# Reading a mixed greasy and charged protease surface, one mutation at a time

The problem here is a surface that asks for two things at once. The target, a protease from Archaea, offers a patch of aromatic and aliphatic side chains ringed by acids and bases. A binder has to bury the greasy part without leaving charges unpaired or badly paired at the rim. Nothing below was measured in a lab: the structures are computed, and each effect is called from how a structure prediction model rates the interface.

Target sequence: MKVAILLDNYVEEVEFLYPYYRLKEEGFEVVSLAHREGEYRGKNGMVLRAERSLGKDDHLNFDAVFIPGGYAPDHLRRHREMVDFIRSMNSSGKVIAAVCHGPWLLASAEIISGKRVTSFHSIRDDLVHAGAIYTGNTVEVDGNIITGTDPSALPPMMREMIRILKRNP

Starting binder, a 72-residue minibinder: SERLRELIDVLRRHGIVVRFDREGRAFLGFLNRDGRVRDFRFRFPSPDDAPSLFRFLTKFADVLRADDRARR

Predicted starting complex, target first:
Amino acid sequence: MKVAILLDNYVEEVEFLYPYYRLKEEGFEVVSLAHREGEYRGKNGMVLRAERSLGKDDHLNFDAVFIPGGYAPDHLRRHREMVDFIRSMNSSGKVIAAVCHGPWLLASAEIISGKRVTSFHSIRDDLVHAGAIYTGNTVEVDGNIITGTDPSALPPMMREMIRILKRNP
Amino acid sequence: SERLRELIDVLRRHGIVVRFDREGRAFLGFLNRDGRVRDFRFRFPSPDDAPSLFRFLTKFADVLRADDRARR
Repeated sequence: MKVAILLDNYVEEVEFLYPYYRLKEEGFEVVSLAHREGEYRGKNGMVLRAERSLGKDDHLNFDAVFIPGGYAPDHLRRHREMVDFIRSMNSSGKVIAAVCHGPWLLASAEIISGKRVTSFHSIRDDLVHAGAIYTGNTVEVDGNIITGTDPSALPPMMREMIRILKRNP
Repeated sequence: SERLRELIDVLRRHGIVVRFDREGRAFLGFLNRDGRVRDFRFRFPSPDDAPSLFRFLTKFADVLRADDRARR
């Protein structure tokens, strides 16, 4: 099974690297994916690499996507093709996980109306106005959508993501 | 730097290796399926990044420790 982890500048590095490590440890194929392949700078100045540029039909090539936080989700949602990728992943029933500010991208993709979600607390109002049912739990799961608040949510978020992927409908 | 070594050891126990070059720039690599580190692509590009490296390693180690407790 193949998982995309999205990348852009000002990512919270641990919210990228822990899922990258944990999913590889579990035996998944993990691809760092951005608007354009190359190097990006995280919030603390770490250089991270996007292994691939997003392709037009990439929703066919991945079983899941993970969206790390920091300010990267604000950069990601500026790209129409990235928003379209998230919409296509959702309409295909693929697993979508987003931590911290990552749910901003889900709101831009218009896939959270009526869905139970959580996030970093500062974007609650954005998600509520996007039509979500905001719970504020550390981790929230609603169908194919997994959300989490901050780095402390990462281990339980990965557990849910792995559980759903290994059940393989 | 005793504390730095402690943080690096937490990562190493989880298959995450930290290496330094001759200029003191830090690189991170992950063990692949064959148990060997093959890729040190994640890096702090300046030796003057030590405070940022320390903050990052602290956050990552905290998540890994929480992960260990959750697996019991």

On the target, L17, Y18, Y20, Y21, M46, V47 and L48 make up much of the greasy surface, with E12, E13, R22, E25, E39, R49 and E51 among the charges around it. The binder meets them with strands 1 to 3 and helix 2. In the starting model, its F30, F42, F44, F56 and F60 supply most of the aromatic packing, while R41, R43, K59 and R71 form salt bridges to target acids. Each trial is compared with the baseline, the best design so far.

## 1. F30→M, L64→F, R71→K

This triple mutation, on strand 2 and helix 2, comes out behind in the prediction, so the baseline stays. Binder F30 packs on the target's L17, Y20 and Y21; M30 keeps only Y21 and shifts towards K24 and E25. F64 holds Y18 but loses Y21, and K71 loses R71's salt bridge to E25. Swapping an aromatic for a flexible chain among tyrosines may cost something, but the three changes can't be separated.

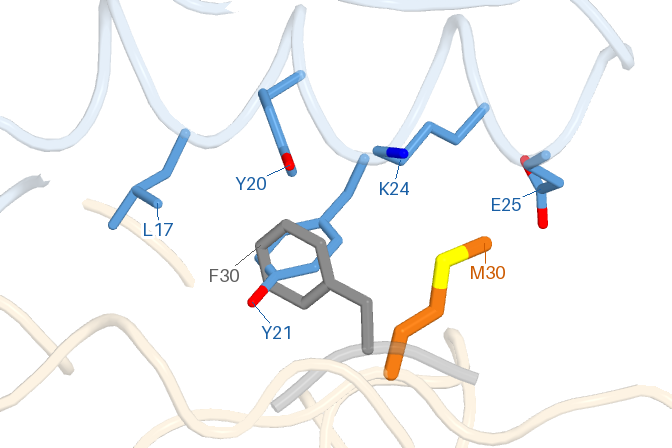
F30→M beside target residues L17, Y20, Y21, K24 and E25, with the old side chain gray, the new one orange and the target blue. Each close-up shows one of several predicted models, with close polar atoms joined by dashes; the text follows the consensus of the predictions, so the two can differ.

## 2. I16→F, F44→L, F60→V

Computed to be strongly unfavorable, this set on strand 1, strand 3 and helix 2 is dropped. In the baseline, I16 packs on the target's Y21, F44 on G45 and M46, and F60 on V14, L17 and Y18. With all three changed, the model no longer settles on a docked arrangement it trusts, so there are no new contacts to interpret. Altered side-chain size at three packing positions is a plausible cause, with no way to share out the blame.

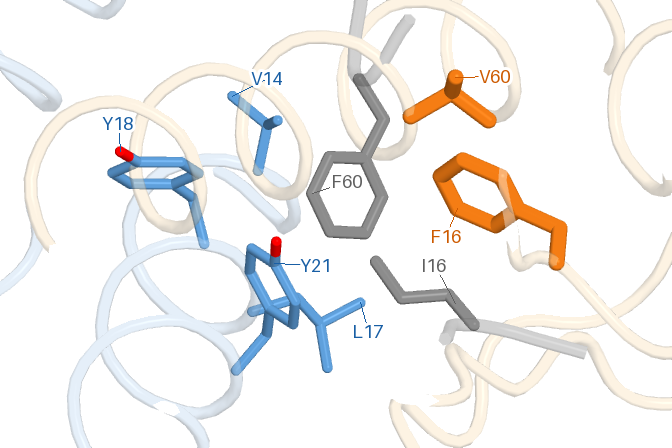
I16→F and F60→V laid onto the earlier design's pose, near target residues V14, L17, Y18 and Y21.

## 3. R71→N

A single mutation near the end of helix 2, R71→N comes out level with the baseline, which is kept. R71 pairs with the target's E25 but also sits close to R22, another positive charge. N71 makes no steady contact with either. The gain from one charge and the penalty from the other may roughly cancel, which would explain why losing both matters so little.

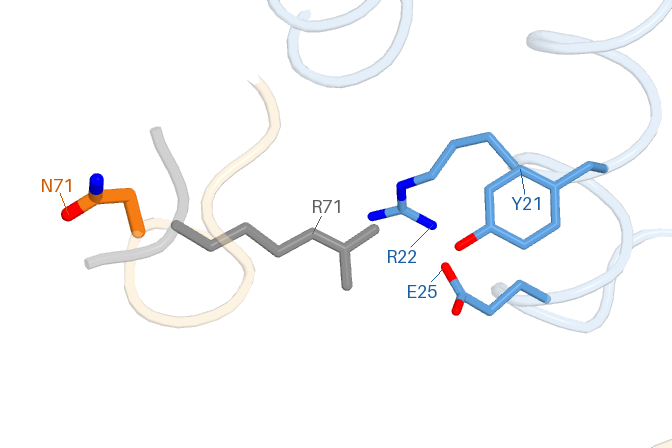
R71→N near target residues Y21, R22 and E25.

## 4. R41→I, F60→L, L64→I

The prediction puts this trio behind, and the baseline stands. On strand 3, R41 forms a salt bridge with the target's E51; I41 packs on Y20 instead. On helix 2, L60 keeps V14 and Y18 but loses L17, while I64 holds the same two tyrosines, Y18 and Y21, as L64 did. Leaving the acid E51 without its partner is a likely cost, though the trial doesn't isolate it.

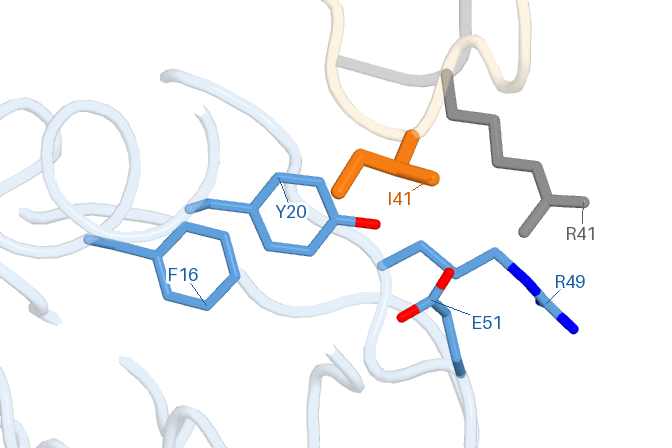
R41→I near target residues F16, Y20, R49 and E51.

## 5. L28→Q, F44→H, R55→K

Here a strand 2, a strand 3 and a helix 2 position change together, and the result is computed to be unfavorable. The baseline is unchanged. L28 packs on the target's M46, whereas Q28 makes only faint contact with M46 and L17. H44 keeps M46 but loses G45, and position 55 merely grazes N44 either way. Polar groups facing a greasy methionine are a reasonable suspect, with the share of each mutation unknown.

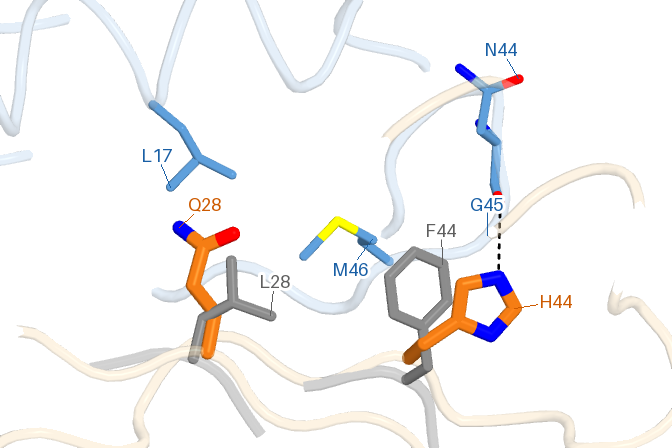
L28→Q and F44→H near target residues L17, N44, G45 and M46.

## 6. F42→P

On strand 3, F42→P comes out ahead in the prediction and becomes the new baseline. That is surprising on contacts alone: F42 packs on the target's F16, L17, Y20 and L48, and P42 keeps just L17 and L48. F30 also loses its packing on Y20. The contacts don't explain the gain; they show only that a large aromatic isn't needed at this spot.

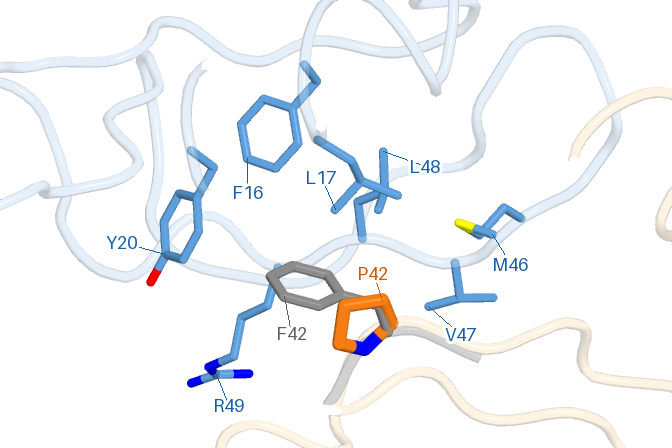
F42→P near target residues F16, L17, Y20, M46, V47, L48 and R49.

## 7. A70→L

Near the end of helix 2, A70→L is computed to be favorable, and it is carried forward. A70 only grazes the target's R159. L70 packs on P155, P156 and R159, so a position that did little now covers a stretch of surface. The simplest reading is that a larger greasy side chain buries the prolines that alanine is too short to reach.

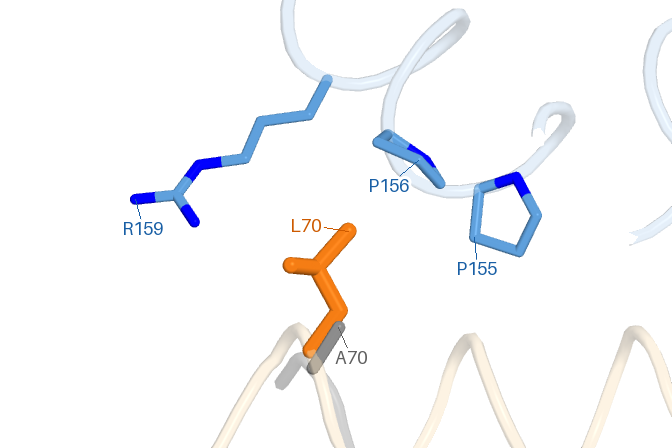
A70→L near target residues P155, P156 and R159.

## 8. R43→Y

The prediction sees no real difference for R43→Y on strand 3, and the baseline is retained. R43 forms a salt bridge with the target's E39, shares a backbone-to-backbone H-bond with V47 and packs on V47. Y43 gives up the salt bridge but keeps both links to V47. Those surviving contacts may be what holds the design level.

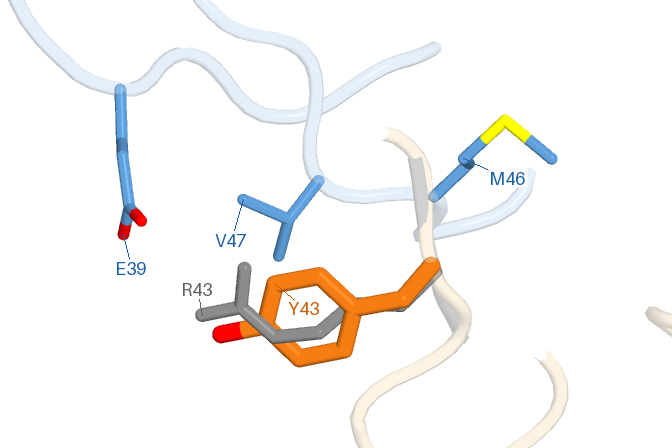
R43→Y near target residues E39, M46 and V47.

## 9. I16→N, L64→F, A66→V

This combination falls far behind in the prediction, leaving the baseline in place. I16 on strand 1 packs on the target's Y21, L64 on helix 2 packs on Y18 and Y21, and A66 just brushes P155. After the change the model has no docked arrangement it trusts, so the new contacts can't be read. A polar asparagine in place of a greasy side chain against Y21 is one plausible problem among three mutations.

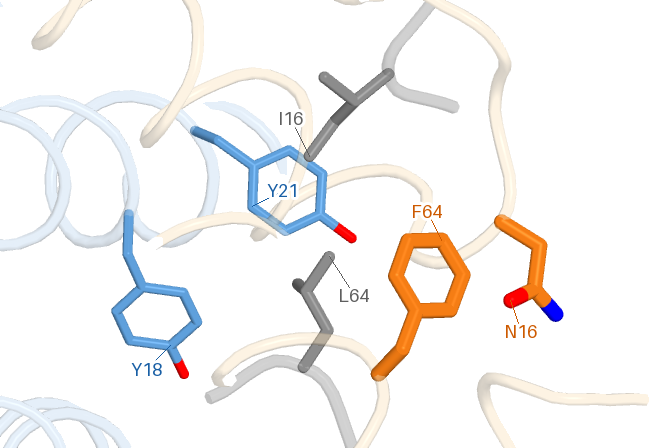
I16→N and L64→F laid onto the earlier design's pose, near target residues Y18 and Y21.

## 10. V17→A, R41→L, D49→A

Computed to be strongly unfavorable, this set is not carried forward. V17 on strand 1 and D49 in a loop have no steady target contact before or after. R41 on strand 3 does: it packs on the target's R49 and bridges to E51, and L41 keeps only the packing. The lost charge pair is the clearest change at the interface, but effects of the other two on the binder's own fold can't be excluded.

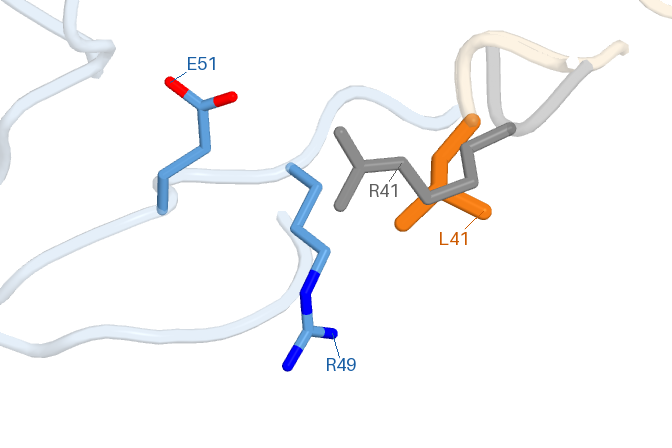
R41→L near target residues R49 and E51.

## 11. R38→P, P42→G, A66→R

Changing a loop, a strand 3 and a helix 2 position together comes out ahead, and all three mutations join the baseline. Position 38 has no steady target contact either way. P42 packs on the target's L17, while G42 only skims M46, V47 and L48. R66 now packs on S152. Elsewhere, L28 moves from M46 to L17, and R41 gains an H-bond to Y20 and packs on it. R41's extra contacts may help, but no single mutation earns the credit.

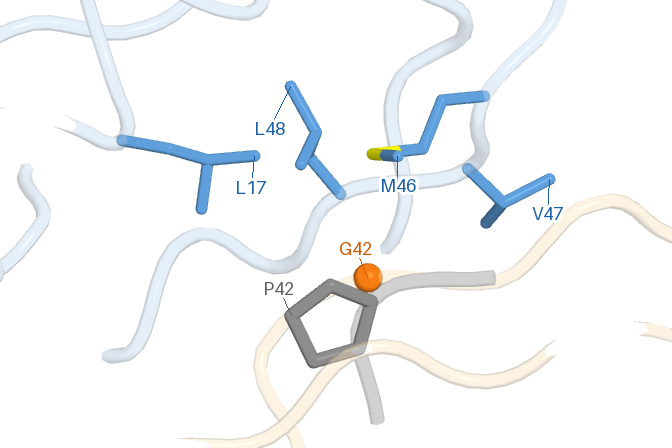
P42→G near target residues L17, M46, V47 and L48.

## 12. I16→V, P45→R, L70→Y

The trio comes out behind in the prediction, so the baseline holds. V16 still packs on the target's Y21, and Y70 touches the same P155, P156 and R159 as L70. The loop position differs more: P45 packs on V47, whereas R45 also crowds the target's own R41. Two positive charges side by side are the likeliest drawback visible here, though the mutations weren't tested apart.

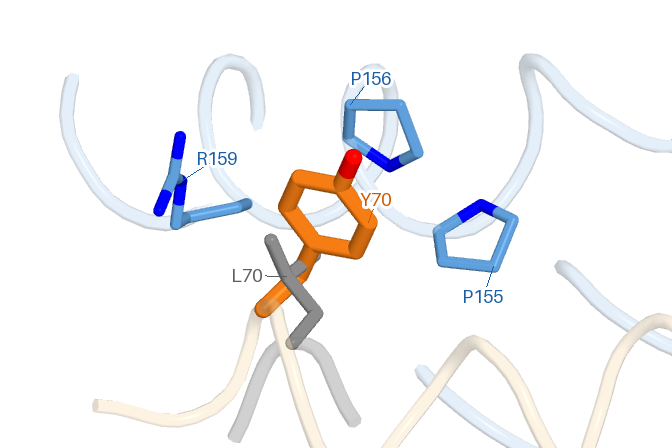
L70→Y near target residues P155, P156 and R159.

## 13. F30→P, R41→L, T58→S

With strand 2, strand 3 and helix 2 altered at once, the design is computed to be unfavorable and is set aside. F30 packs on the target's Y20 and Y21; P30 has no steady contact. R41 loses its H-bond to Y20 and its salt bridge to E51, with L41 packing on L17 and Y20 instead. Position 58 touches nothing steadily in either version. Losing aromatic packing and a charge pair together fits the result, without saying which matters more.

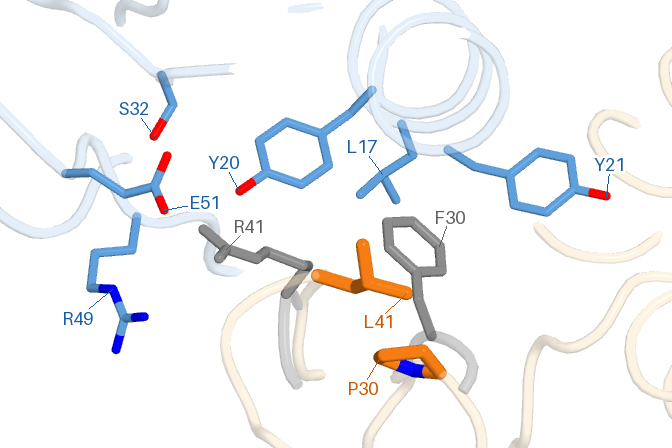
F30→P and R41→L near target residues L17, Y20, Y21, S32, R49 and E51.

## 14. F56→L

In the middle of helix 2, F56→L comes out level in the prediction, and the baseline keeps its phenylalanine. F56 packs on the target's E13, V14, L17 and M46. L56 retains E13 and M46, and the binder's L28 now packs on M46 as well. A smaller greasy side chain seems to be enough here.

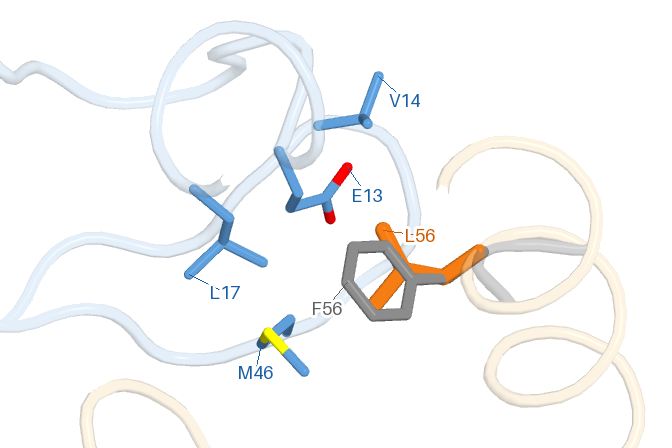
F56→L near target residues E13, V14, L17 and M46.

## 15. L28→Y

A lone mutation on strand 2, L28→Y falls far behind in the prediction and is not kept. L28 packs on the target's L17, while Y28 packs on M46 instead. Tyrosine's extra bulk and its polar hydroxyl may suit this greasy spot poorly. Still, L28 itself touches M46 in some earlier models, so the contact swap alone doesn't account for so large a drop.

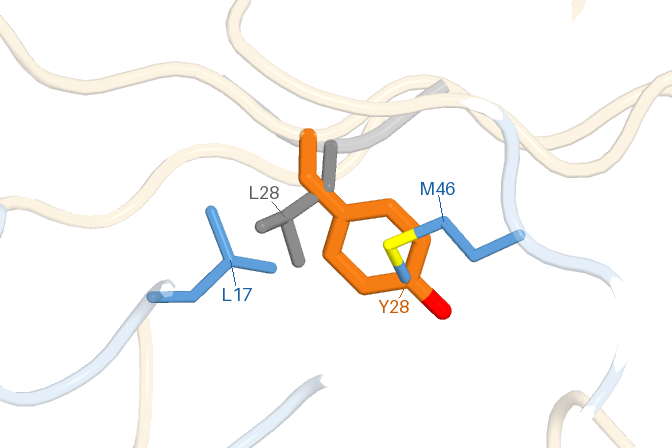
L28→Y near target residues L17 and M46.

## 16. F56→V

Back on helix 2, F56→V is computed to make no clear difference, and the baseline stays. V56 keeps E13, loses V14, L17 and M46, and picks up N44. Meanwhile L28 packs on M46 and R55 gains an H-bond to N44. These neighboring contacts may make up for the smaller side chain.

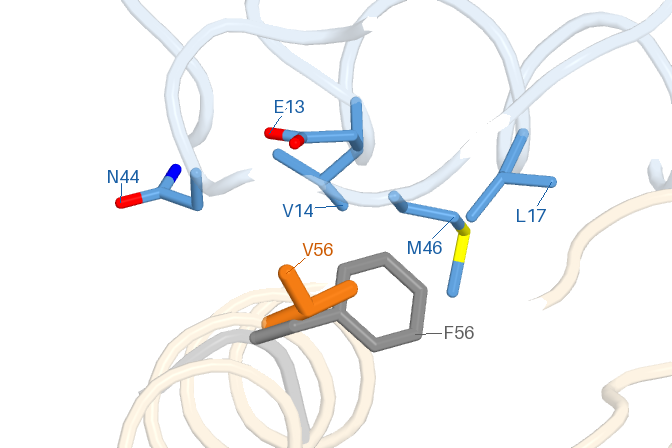
F56→V near target residues E13, V14, L17, N44 and M46.

## The best design, and what this target wants

The overall best is the design from trial 11, which carries R38→P, F42→G, A66→R and A70→L relative to the start. It comes out far ahead of the starting design in the prediction, with a confidently modelled interface. Whether it binds in reality is unknown.

Final binder: SERLRELIDVLRRHGIVVRFDREGRAFLGFLNRDGRVPDFRGRFPSPDDAPSLFRFLTKFADVLRRDDRLRR

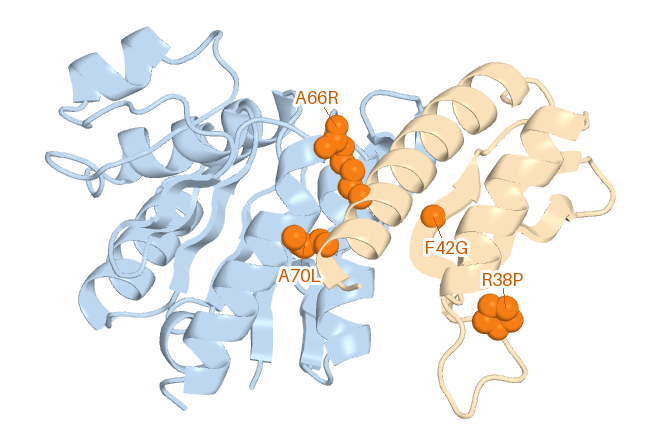
The whole final complex, with the target pale blue, the binder pale orange and the side chains that differ from the start shown as orange spheres.

The predictions favor a greasy core against the target's L17, Y18, Y21 and M46. Leucine at binder position 28 has the firmest support, since tyrosine alone there falls far behind. Position 56 is more forgiving: phenylalanine, leucine and valine come out level. Keeping I16, F30, F44, F60 and L64 is the cautious choice, because every set that changed them came out behind, but none was tested alone.

At the edge by P155 and P156, a large greasy side chain at position 70 is favored over alanine. Position 42 needs no big aromatic: proline alone beat phenylalanine, and glycine arrived within a favorable set.

Among the charges, R41 looks worth keeping opposite E51, as all three sets that replaced it lost ground, though always alongside other mutations. R43 and R71 appear replaceable, by tyrosine and asparagine respectively. What to avoid, on this evidence, is a polar or bulkier side chain at position 28 and, more tentatively, a new positive charge beside the target's R41.